# Mutating a minibinder against the ribonuclease P protein component

The target was the ribonuclease P protein component from Lewinellaceae, part of the enzyme that trims the 5′ ends of precursor tRNAs.

Target sequence: MSQRHFSTERLKSRRSIGQLFGPDGRSVAAYPLRVLYRREAGGEMPFGVRAAFVVPKKRFKSAVRRNLLKRRMLEAYRLNKAVFAGTQERCTTEQLQCHLLFMYTGKEAMPYAAIERKMRKLLVQLDGILSQG

Starting binder, 69 residues: SADDYADFTREELEEAITEAAEDYNKGERVYRSGKKGYSKEYILIVMEYFQDYYDELKAALAAKIAAEQ

A model of the two together, with the target as the first chain:
């Protein structure tokens, strides 16, 4: 479930994370997390939500610590992505791609429960933004 | 890790490597242009993501080639 889904979500498509470099970059935050996001029409099938996760090397020098935080974000996302049902359905129906990059911007490594609470908060906010308008 | 890419073919790895490099270069151009959008800090973090992805893909390709010898 976890690693195989993560590999698929890392996307083989040119229309993946690079789309986030657009001039109107958008983000929402719930410390210690921030998500950069973009919704666009068309693109490579399947339509839907694609997510990636990054922990900056500048703040976390240990690869073990970065991998731990990345796995915590990924698990929190997977367990709570049902909140995105509206966005997922809209993307399928309207043939849209939604690209998300979750960043760990906190100064310290936080426990899973804290990360999960903030991930859920972000997902609620994102669903409100991306399922509407 | 290379196991994350076990289901990629050699051709898929080569394509992904090219795309990762192009995305990194796009990030660099956005960073140097100073155009509005994400802060420079976030641009650098996204570029770091693509650098790491590129490095992982290169390692996975090397491993796949070695396994096919």
């Amino acid at each position: 479930m976890s690693q195989r889904h993560f590999s698929t979500e890392r996307l083989k498509s040119r229309r993946s994370i690079g789309q986030l470099f657009g001039p109107d970059g958008r983000s929402v935050a719930a410390y210690p997390l921030r998500v950069l996001y973009r919704r666009e029409a068309g693109g490579e099938m399947p339509f839907g939500v694609r997510a990636a996760f990054v922990v900056p090397k500048k703040r976390f020098k240990s690869a073990v610590r970065r991998n731990l935080l990345k796995r915590r974000m990924l698990e929190a996302y997977r367990l709570n992505k049902a909140v995105f049902a509206g966005t997922q359905e809209r993307c399928t129906t309207e043939q849209l791609q939604c690209h998300l990059l979750f960043m760990y911007t906190g100064k310290e490594a936080m426990p899973y429960a804290a990360i999960e609470r903030k991930m859920r908060k972000l997902l609620v906010q994102l669903d409100g933004i991306l399922s509407q308008g | 890790s290379a196991d994350d890419y076990a289901d990629f073919t050699r051709e898929e790895l080569e394509e992904a490597i090219t795309e990762a490099a192009e995305d990194y270069n796009k990030g660099e151009r956005v960073y140097r242009s100073g155009k509005k959008g994400y802060s420079k800090e976030y641009i650098l973090i996204v570029m770091e993501y693509f650098q790491d992805y590129y490095d992982e893909l290169k390692a996975a390709l090397a491993a796949k080639i070695a396994a096919e010898q």

The target's site spanned a helical stretch bearing R10, R14, I17 and F21, strands bearing R34, L36, V54 and M103, and a loop bearing P56 and K57. The binder met this mix of basic and nonpolar side chains mainly through helix 2, with help from helix 1 and its loops.

All structures and effects described here came from computational prediction, and none was measured. Each trial made one mutation in the parent, meaning the best design up to that point. Mutated positions always refer to the binder.

## Trial 1: D52Y

D52Y, in helix 2, was predicted to impair binding. The aspartate had formed a salt bridge with target K57, whereas the tyrosine variant could not be placed reliably on the target. A bulky, neutral ring cannot supply that charge pairing, which may explain the loss. The starting design remained the parent.

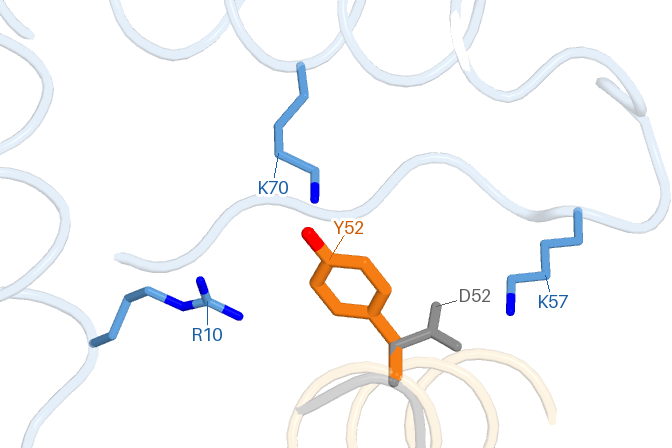
D52Y laid onto the parent's pose near target R10, K57 and K70, with the old side chain gray, the new one orange and target residues blue. Here and below, any dashes link polar atoms that lie close in one sampled model; some don't hold up in repeat predictions, and the text doesn't count them.

## Trial 2: I45M

The helix 2 mutation I45M was expected to reduce affinity. Isoleucine had rested against a nonpolar patch made of target V54, P56 and M103. With methionine, the binding arrangement was uncertain. The longer, more flexible chain kept the hydrophobic character but perhaps fitted the patch less well, and it was not retained.

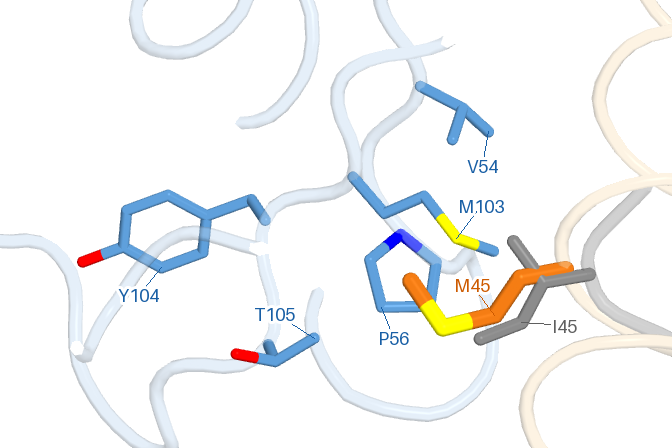
I45M beside target V54, P56, M103, Y104 and T105.

## Trial 3: I45L

For I45L, the predicted effect was negative, and the parent stayed unchanged. No dependable model showed whether leucine preserved the contacts with target V54, P56 and M103. Leucine matches isoleucine in size but branches one carbon farther from the backbone. Together with the methionine result, this suggested that the patch favored isoleucine's particular shape.

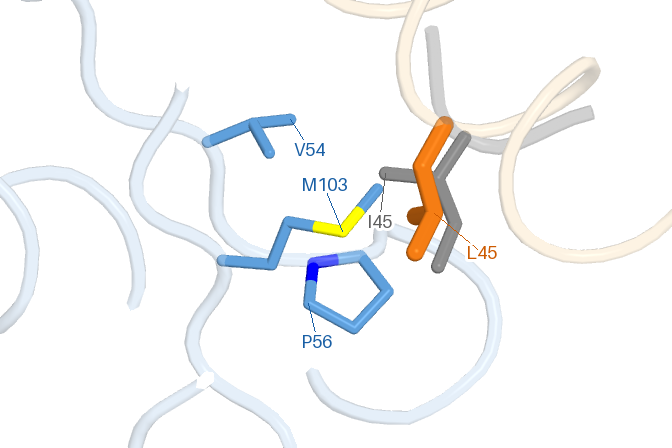
I45L with target V54, P56 and M103.

## Trial 4: E22W

E22W, in helix 1, was predicted to leave binding about the same. The glutamate's salt bridge with target R14 disappeared, and the tryptophan found no lasting partner on the target. That bridge therefore seemed to contribute little in this design. With no gain to offer, the mutation was not carried forward.

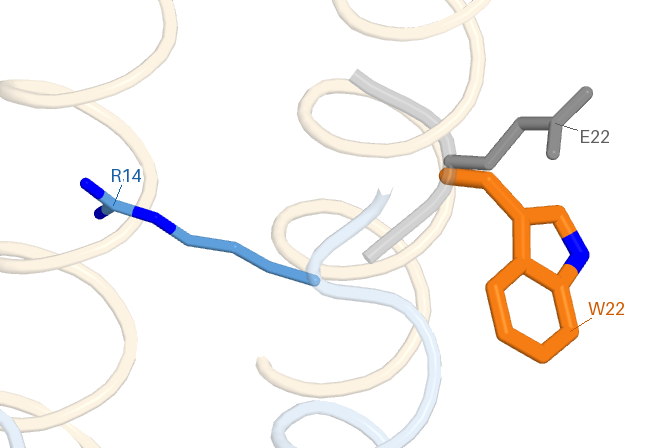
E22W near target R14.

## Trial 5: F8L

The predicted effect of F8L, in the N-terminal loop, was neutral. Phenylalanine had lain against target K12, while leucine touched the neighboring L11, and binder D4 gained a salt bridge with target R10. The loop appeared able to trade one set of contacts for another at little cost. The parent kept F8.

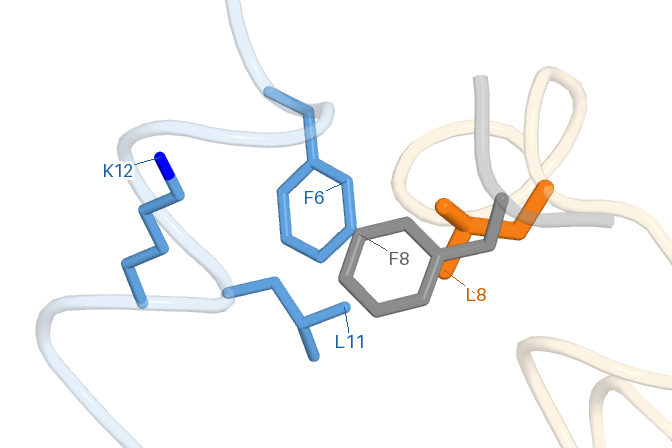
F8L among target F6, L11 and K12.

## Trial 6: F50E

F50E, in helix 2, was expected to reduce affinity sharply. The phenylalanine ring had covered target I17, G18 and F21, a nonpolar surface on which glycine leaves room for a close approach. The glutamate variant gave no trustworthy binding mode and was dropped. Losing the ring and bringing a charge to this surface probably both hurt.

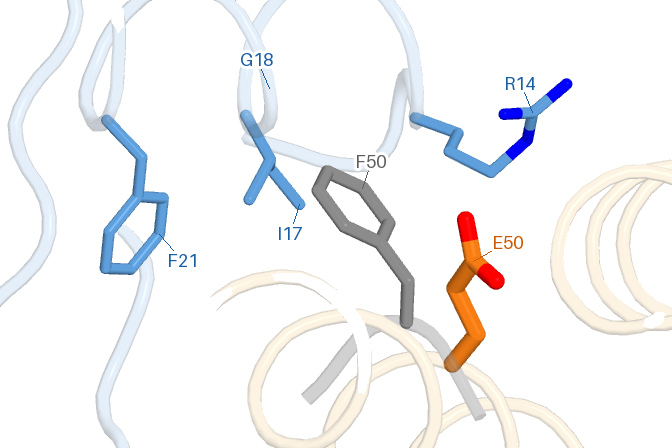
F50E facing target R14, I17, G18 and F21.

## Trial 7: Y49E

Y49E, also in helix 2, was predicted to improve binding greatly. Tyrosine had contacted target I17, A52 and V54. Glutamate still touched V54 and formed a salt bridge with target R14, although binder E48 lost its hydrogen bond to the backbone of target K57.

The gain may have come from the new charge pair, from removing a tyrosine whose hydroxyl was poorly suited to nonpolar neighbors, or from both. This variant became the parent.

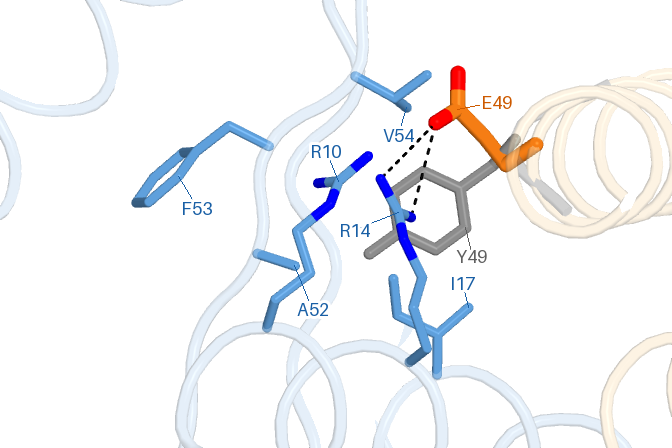
Y49E with target R10, R14, I17, A52, F53 and V54.

## Trial 8: Q51E

The predicted effect of Q51E, in helix 2, was strongly negative. Glutamine had made no persistent contact with the target, yet the glutamate variant could not be positioned with any certainty. The contacts did not explain this result, but it warned against assuming that extra negative charge suits a basic target. Q51 was retained.

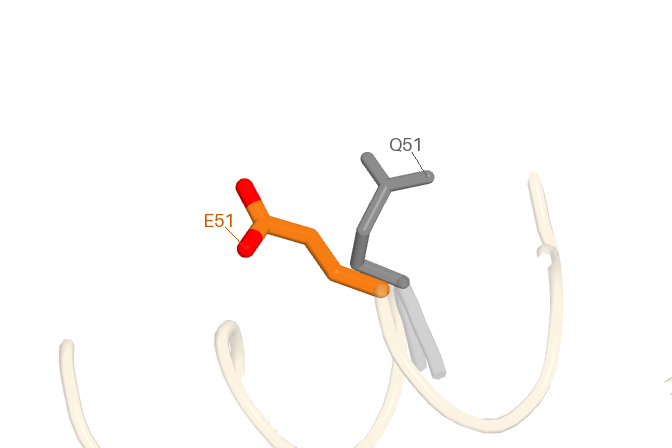
Q51E, with no target residue close enough to be drawn.

## Trial 9: Y42K

Y42K, in helix 2, was predicted to impair binding severely. Tyrosine had hydrogen-bonded to target R34 while lying against R34, L36 and M103. The lysine variant yielded no reliable complex and was set aside. A flexible, positively charged chain would probably be repelled by the arginine and cover the nonpolar residues less well than a ring.

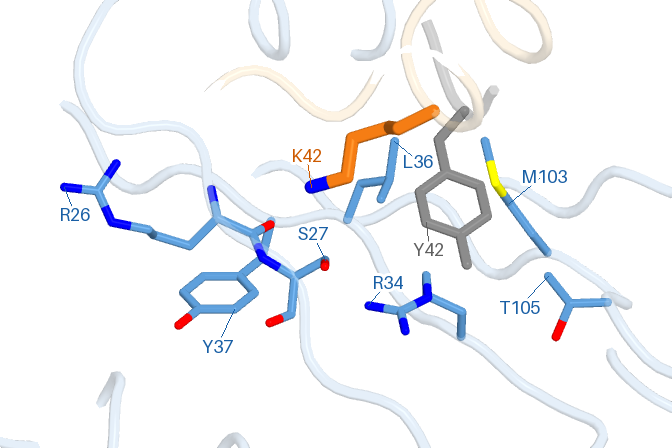
Y42K laid onto the parent's pose, near target residues including R34, L36 and M103.

## Trial 10: Y42H

Y42H was expected to enhance affinity. Histidine preserved both the hydrogen bond to target R34 and the contacts with R34, L36 and M103. Unlike lysine, it offers a flat, usually uncharged ring. Its smaller size may have fitted better than tyrosine, though the unchanged contacts did not establish why it was preferred. The new parent carried Y49E and Y42H.

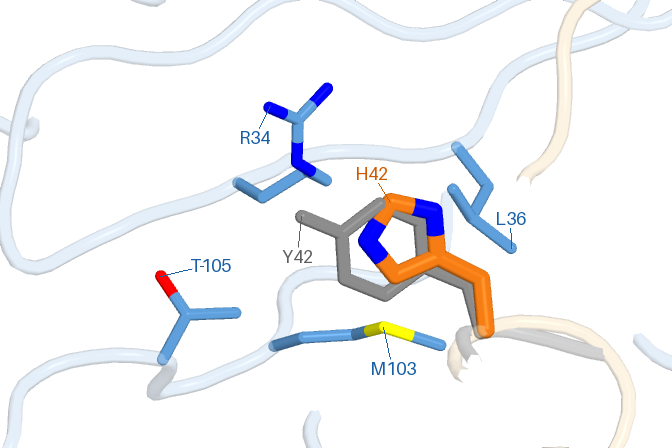
Y42H beside target R34, L36, M103 and T105.

## Trial 11: Y38D

The loop mutation Y38D was expected to reduce affinity by a large margin. Tyrosine had nestled against target L20, G25, R26 and L36 and hydrogen-bonded to the backbone of L20. With aspartate, the binder's placement was unresolved. The short acidic side chain presumably could neither fill that space nor reach the backbone, so Y38 stayed.

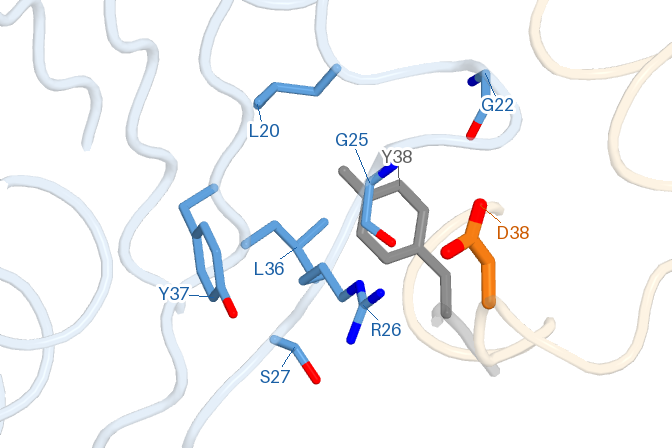
Y38D among target residues including L20, G25, R26 and L36.

## Trial 12: F50Y

For F50Y, the predicted effect was strongly negative. Phenylalanine had contacted target R14, I17, G18 and F21. Tyrosine hydrogen-bonded to the backbone of I17 and G18, but of the earlier packing only that with I17 survived. Elsewhere, binder E49 gained a salt bridge with target K70, and binder H42 lost touch with target L36.

The new polar contacts apparently did not compensate for the lost packing. Like F50E, this suggested that the position needed a wholly nonpolar side chain, and F50 was kept.

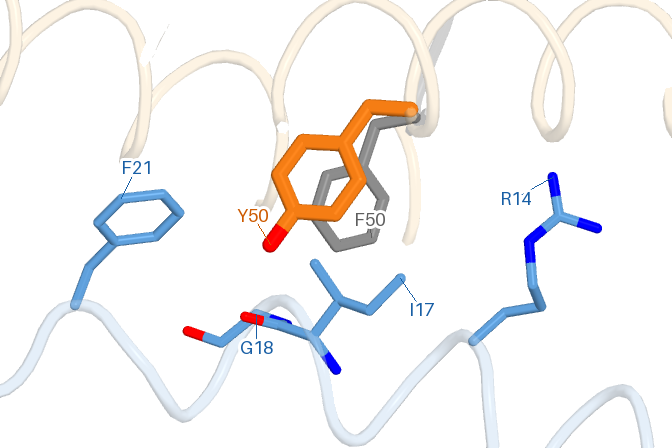
F50Y against target R14, I17, G18 and F21.

## Trial 13: G37H

G37H, in the loop before helix 2, was expected to leave affinity essentially unchanged. Glycine had only grazed target G25, R26 and S27. Histidine settled against R26, but binder H42 lost its hydrogen bond to target R34. The gain and loss may have offset each other, and the mutation was not adopted.

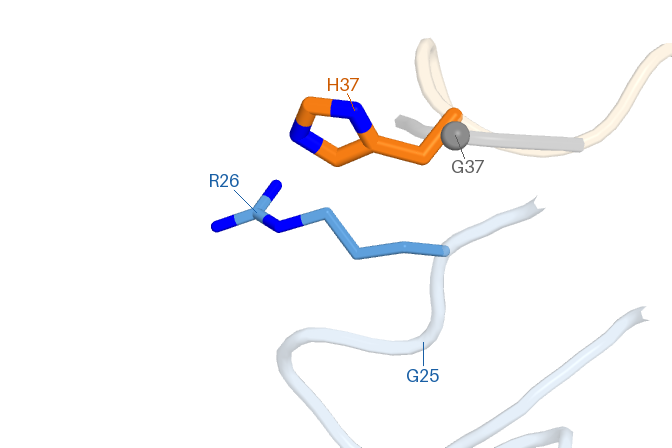
G37H next to target G25 and R26.

## Trial 14: E56P

E56P, in helix 2, was predicted to impair binding substantially. The glutamate had formed a salt bridge with target R10, and the proline variant had no well-defined position on the target. Proline removes the charge and also lacks the backbone NH that stabilizes a helix, so either change could have been responsible. The parent was unchanged.

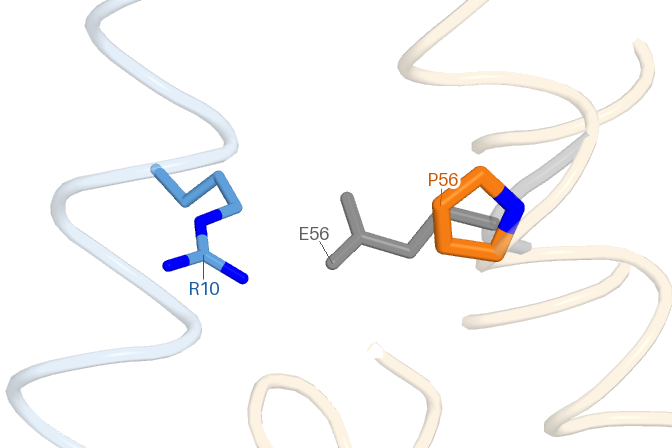
E56P laid onto the parent's pose, near target R10.

## Trial 15: E19P

The helix 1 mutation E19P was expected to reduce affinity greatly. In the parent, E19 formed a salt bridge with target R15, whereas proline made no consistent target contact. As at position 56, the cost of the missing charge pair could not be separated from possible distortion of the helix. E19 was retained.

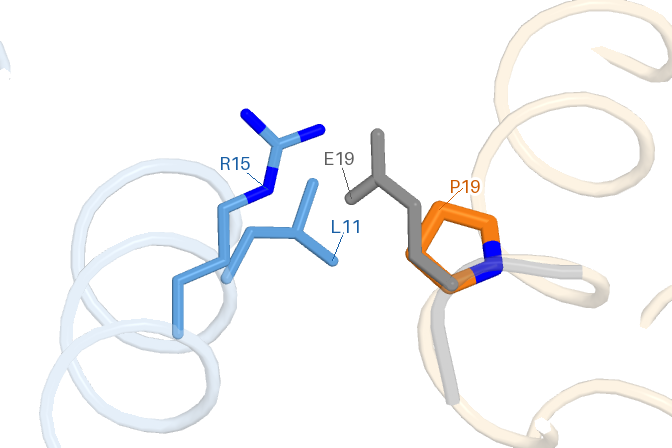
E19P near target L11 and R15.

## Trial 16: E49F

E49F was predicted to leave binding roughly unchanged. Glutamate had paired with target R14 and touched V54, while phenylalanine contacted target I17, A52, V54 and L101. The binder also shifted. Its E19 came against target R14, and its D23 both touched that arginine and formed a salt bridge with it. Meanwhile, binder Y5, D7 and F8 lost contacts with target R10, R4 and S7, respectively.

An acid at position 49 was therefore not essential in the models, and nonpolar packing with another partner for R14 seemed to serve equally well. This fitted the idea that the original tyrosine's hydroxyl had been a liability, although the shift and the intervening Y42H complicated that comparison. The parent kept E49.

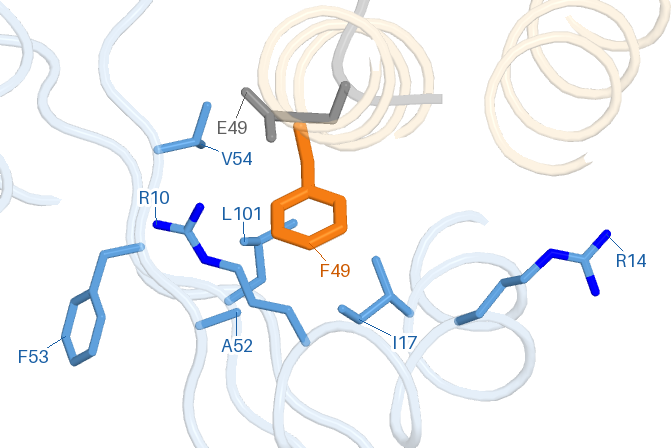
E49F among target residues including R14, I17, A52, V54 and L101.

## Trial 17: D23Q

The predicted effect of D23Q, in helix 1, was positive. Aspartate had only brushed target R14, G18 and F21, and glutamine lightly touched G18 and F21. New contacts appeared elsewhere, between binder D4 and target F6, binder Y5 and target S7, and binder E19 and target R15.

Glutamine favors helices more than aspartate does and removes a charge beside a nonpolar surface. Either might have helped, but its faint contacts did not settle the cause. The mutation was kept.

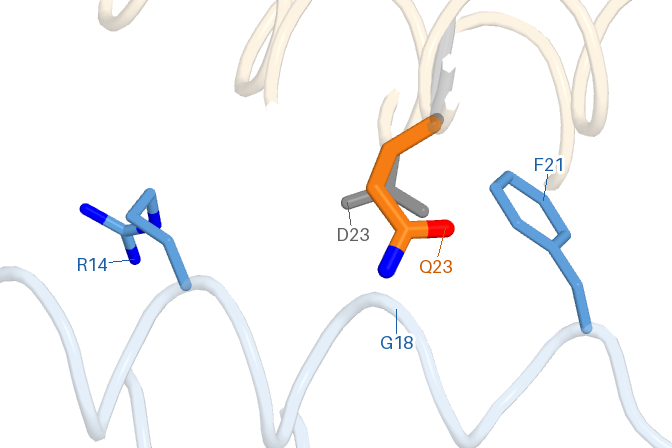
D23Q beside target R14, G18 and F21.

## The best design and what the target favored

The best design combined D23Q, Y42H and Y49E. It was predicted to bind far better than the starting design, and its interface was modelled with confidence.

Final sequence: SADDYADFTREELEEAITEAAEQYNKGERVYRSGKKGYSKEHILIVMEEFQDYYDELKAALAAKIAAEQ

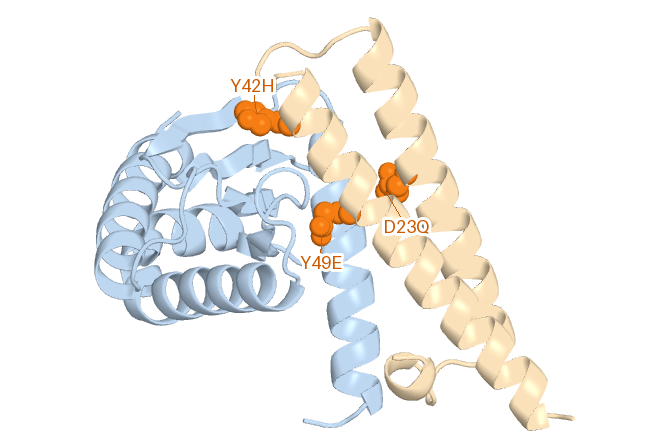
The final complex, with the target pale blue, the binder pale orange and the side chains that differ from the start as orange spheres.

The predictions favored a closely fitted core built on binder positions 38, 42, 45 and 50. F50 supplied a nonpolar ring over target I17, G18 and F21, and I45 a β-branched side chain against target V54, P56 and M103. Y38 offered both bulk and a hydrogen bond to the backbone of target L20. Position 42 favored a compact, polar ring against target R34, L36 and M103, although histidine's hydrogen bond to R34 was absent from the final model.

Around this core, the models favored acids with a basic partner in reach: binder E19 with target R15, E49 with R14, D52 with K57 and E56 with R10. Position 49 also accepted phenylalanine, while positions 8, 22 and 37 tolerated the substitutions tried. Position 23, at the edge of the interface, favored neutral glutamine over aspartate.

The predictions argued against acids at binder positions 38, 50 and 51, lysine at 42, methionine or leucine at 45, tyrosine at 49, 50 or 52, and proline at the helical positions 19 and 56. Despite its many basic residues, this target favored negative charge only in particular places, with the nonpolar packing between them left intact.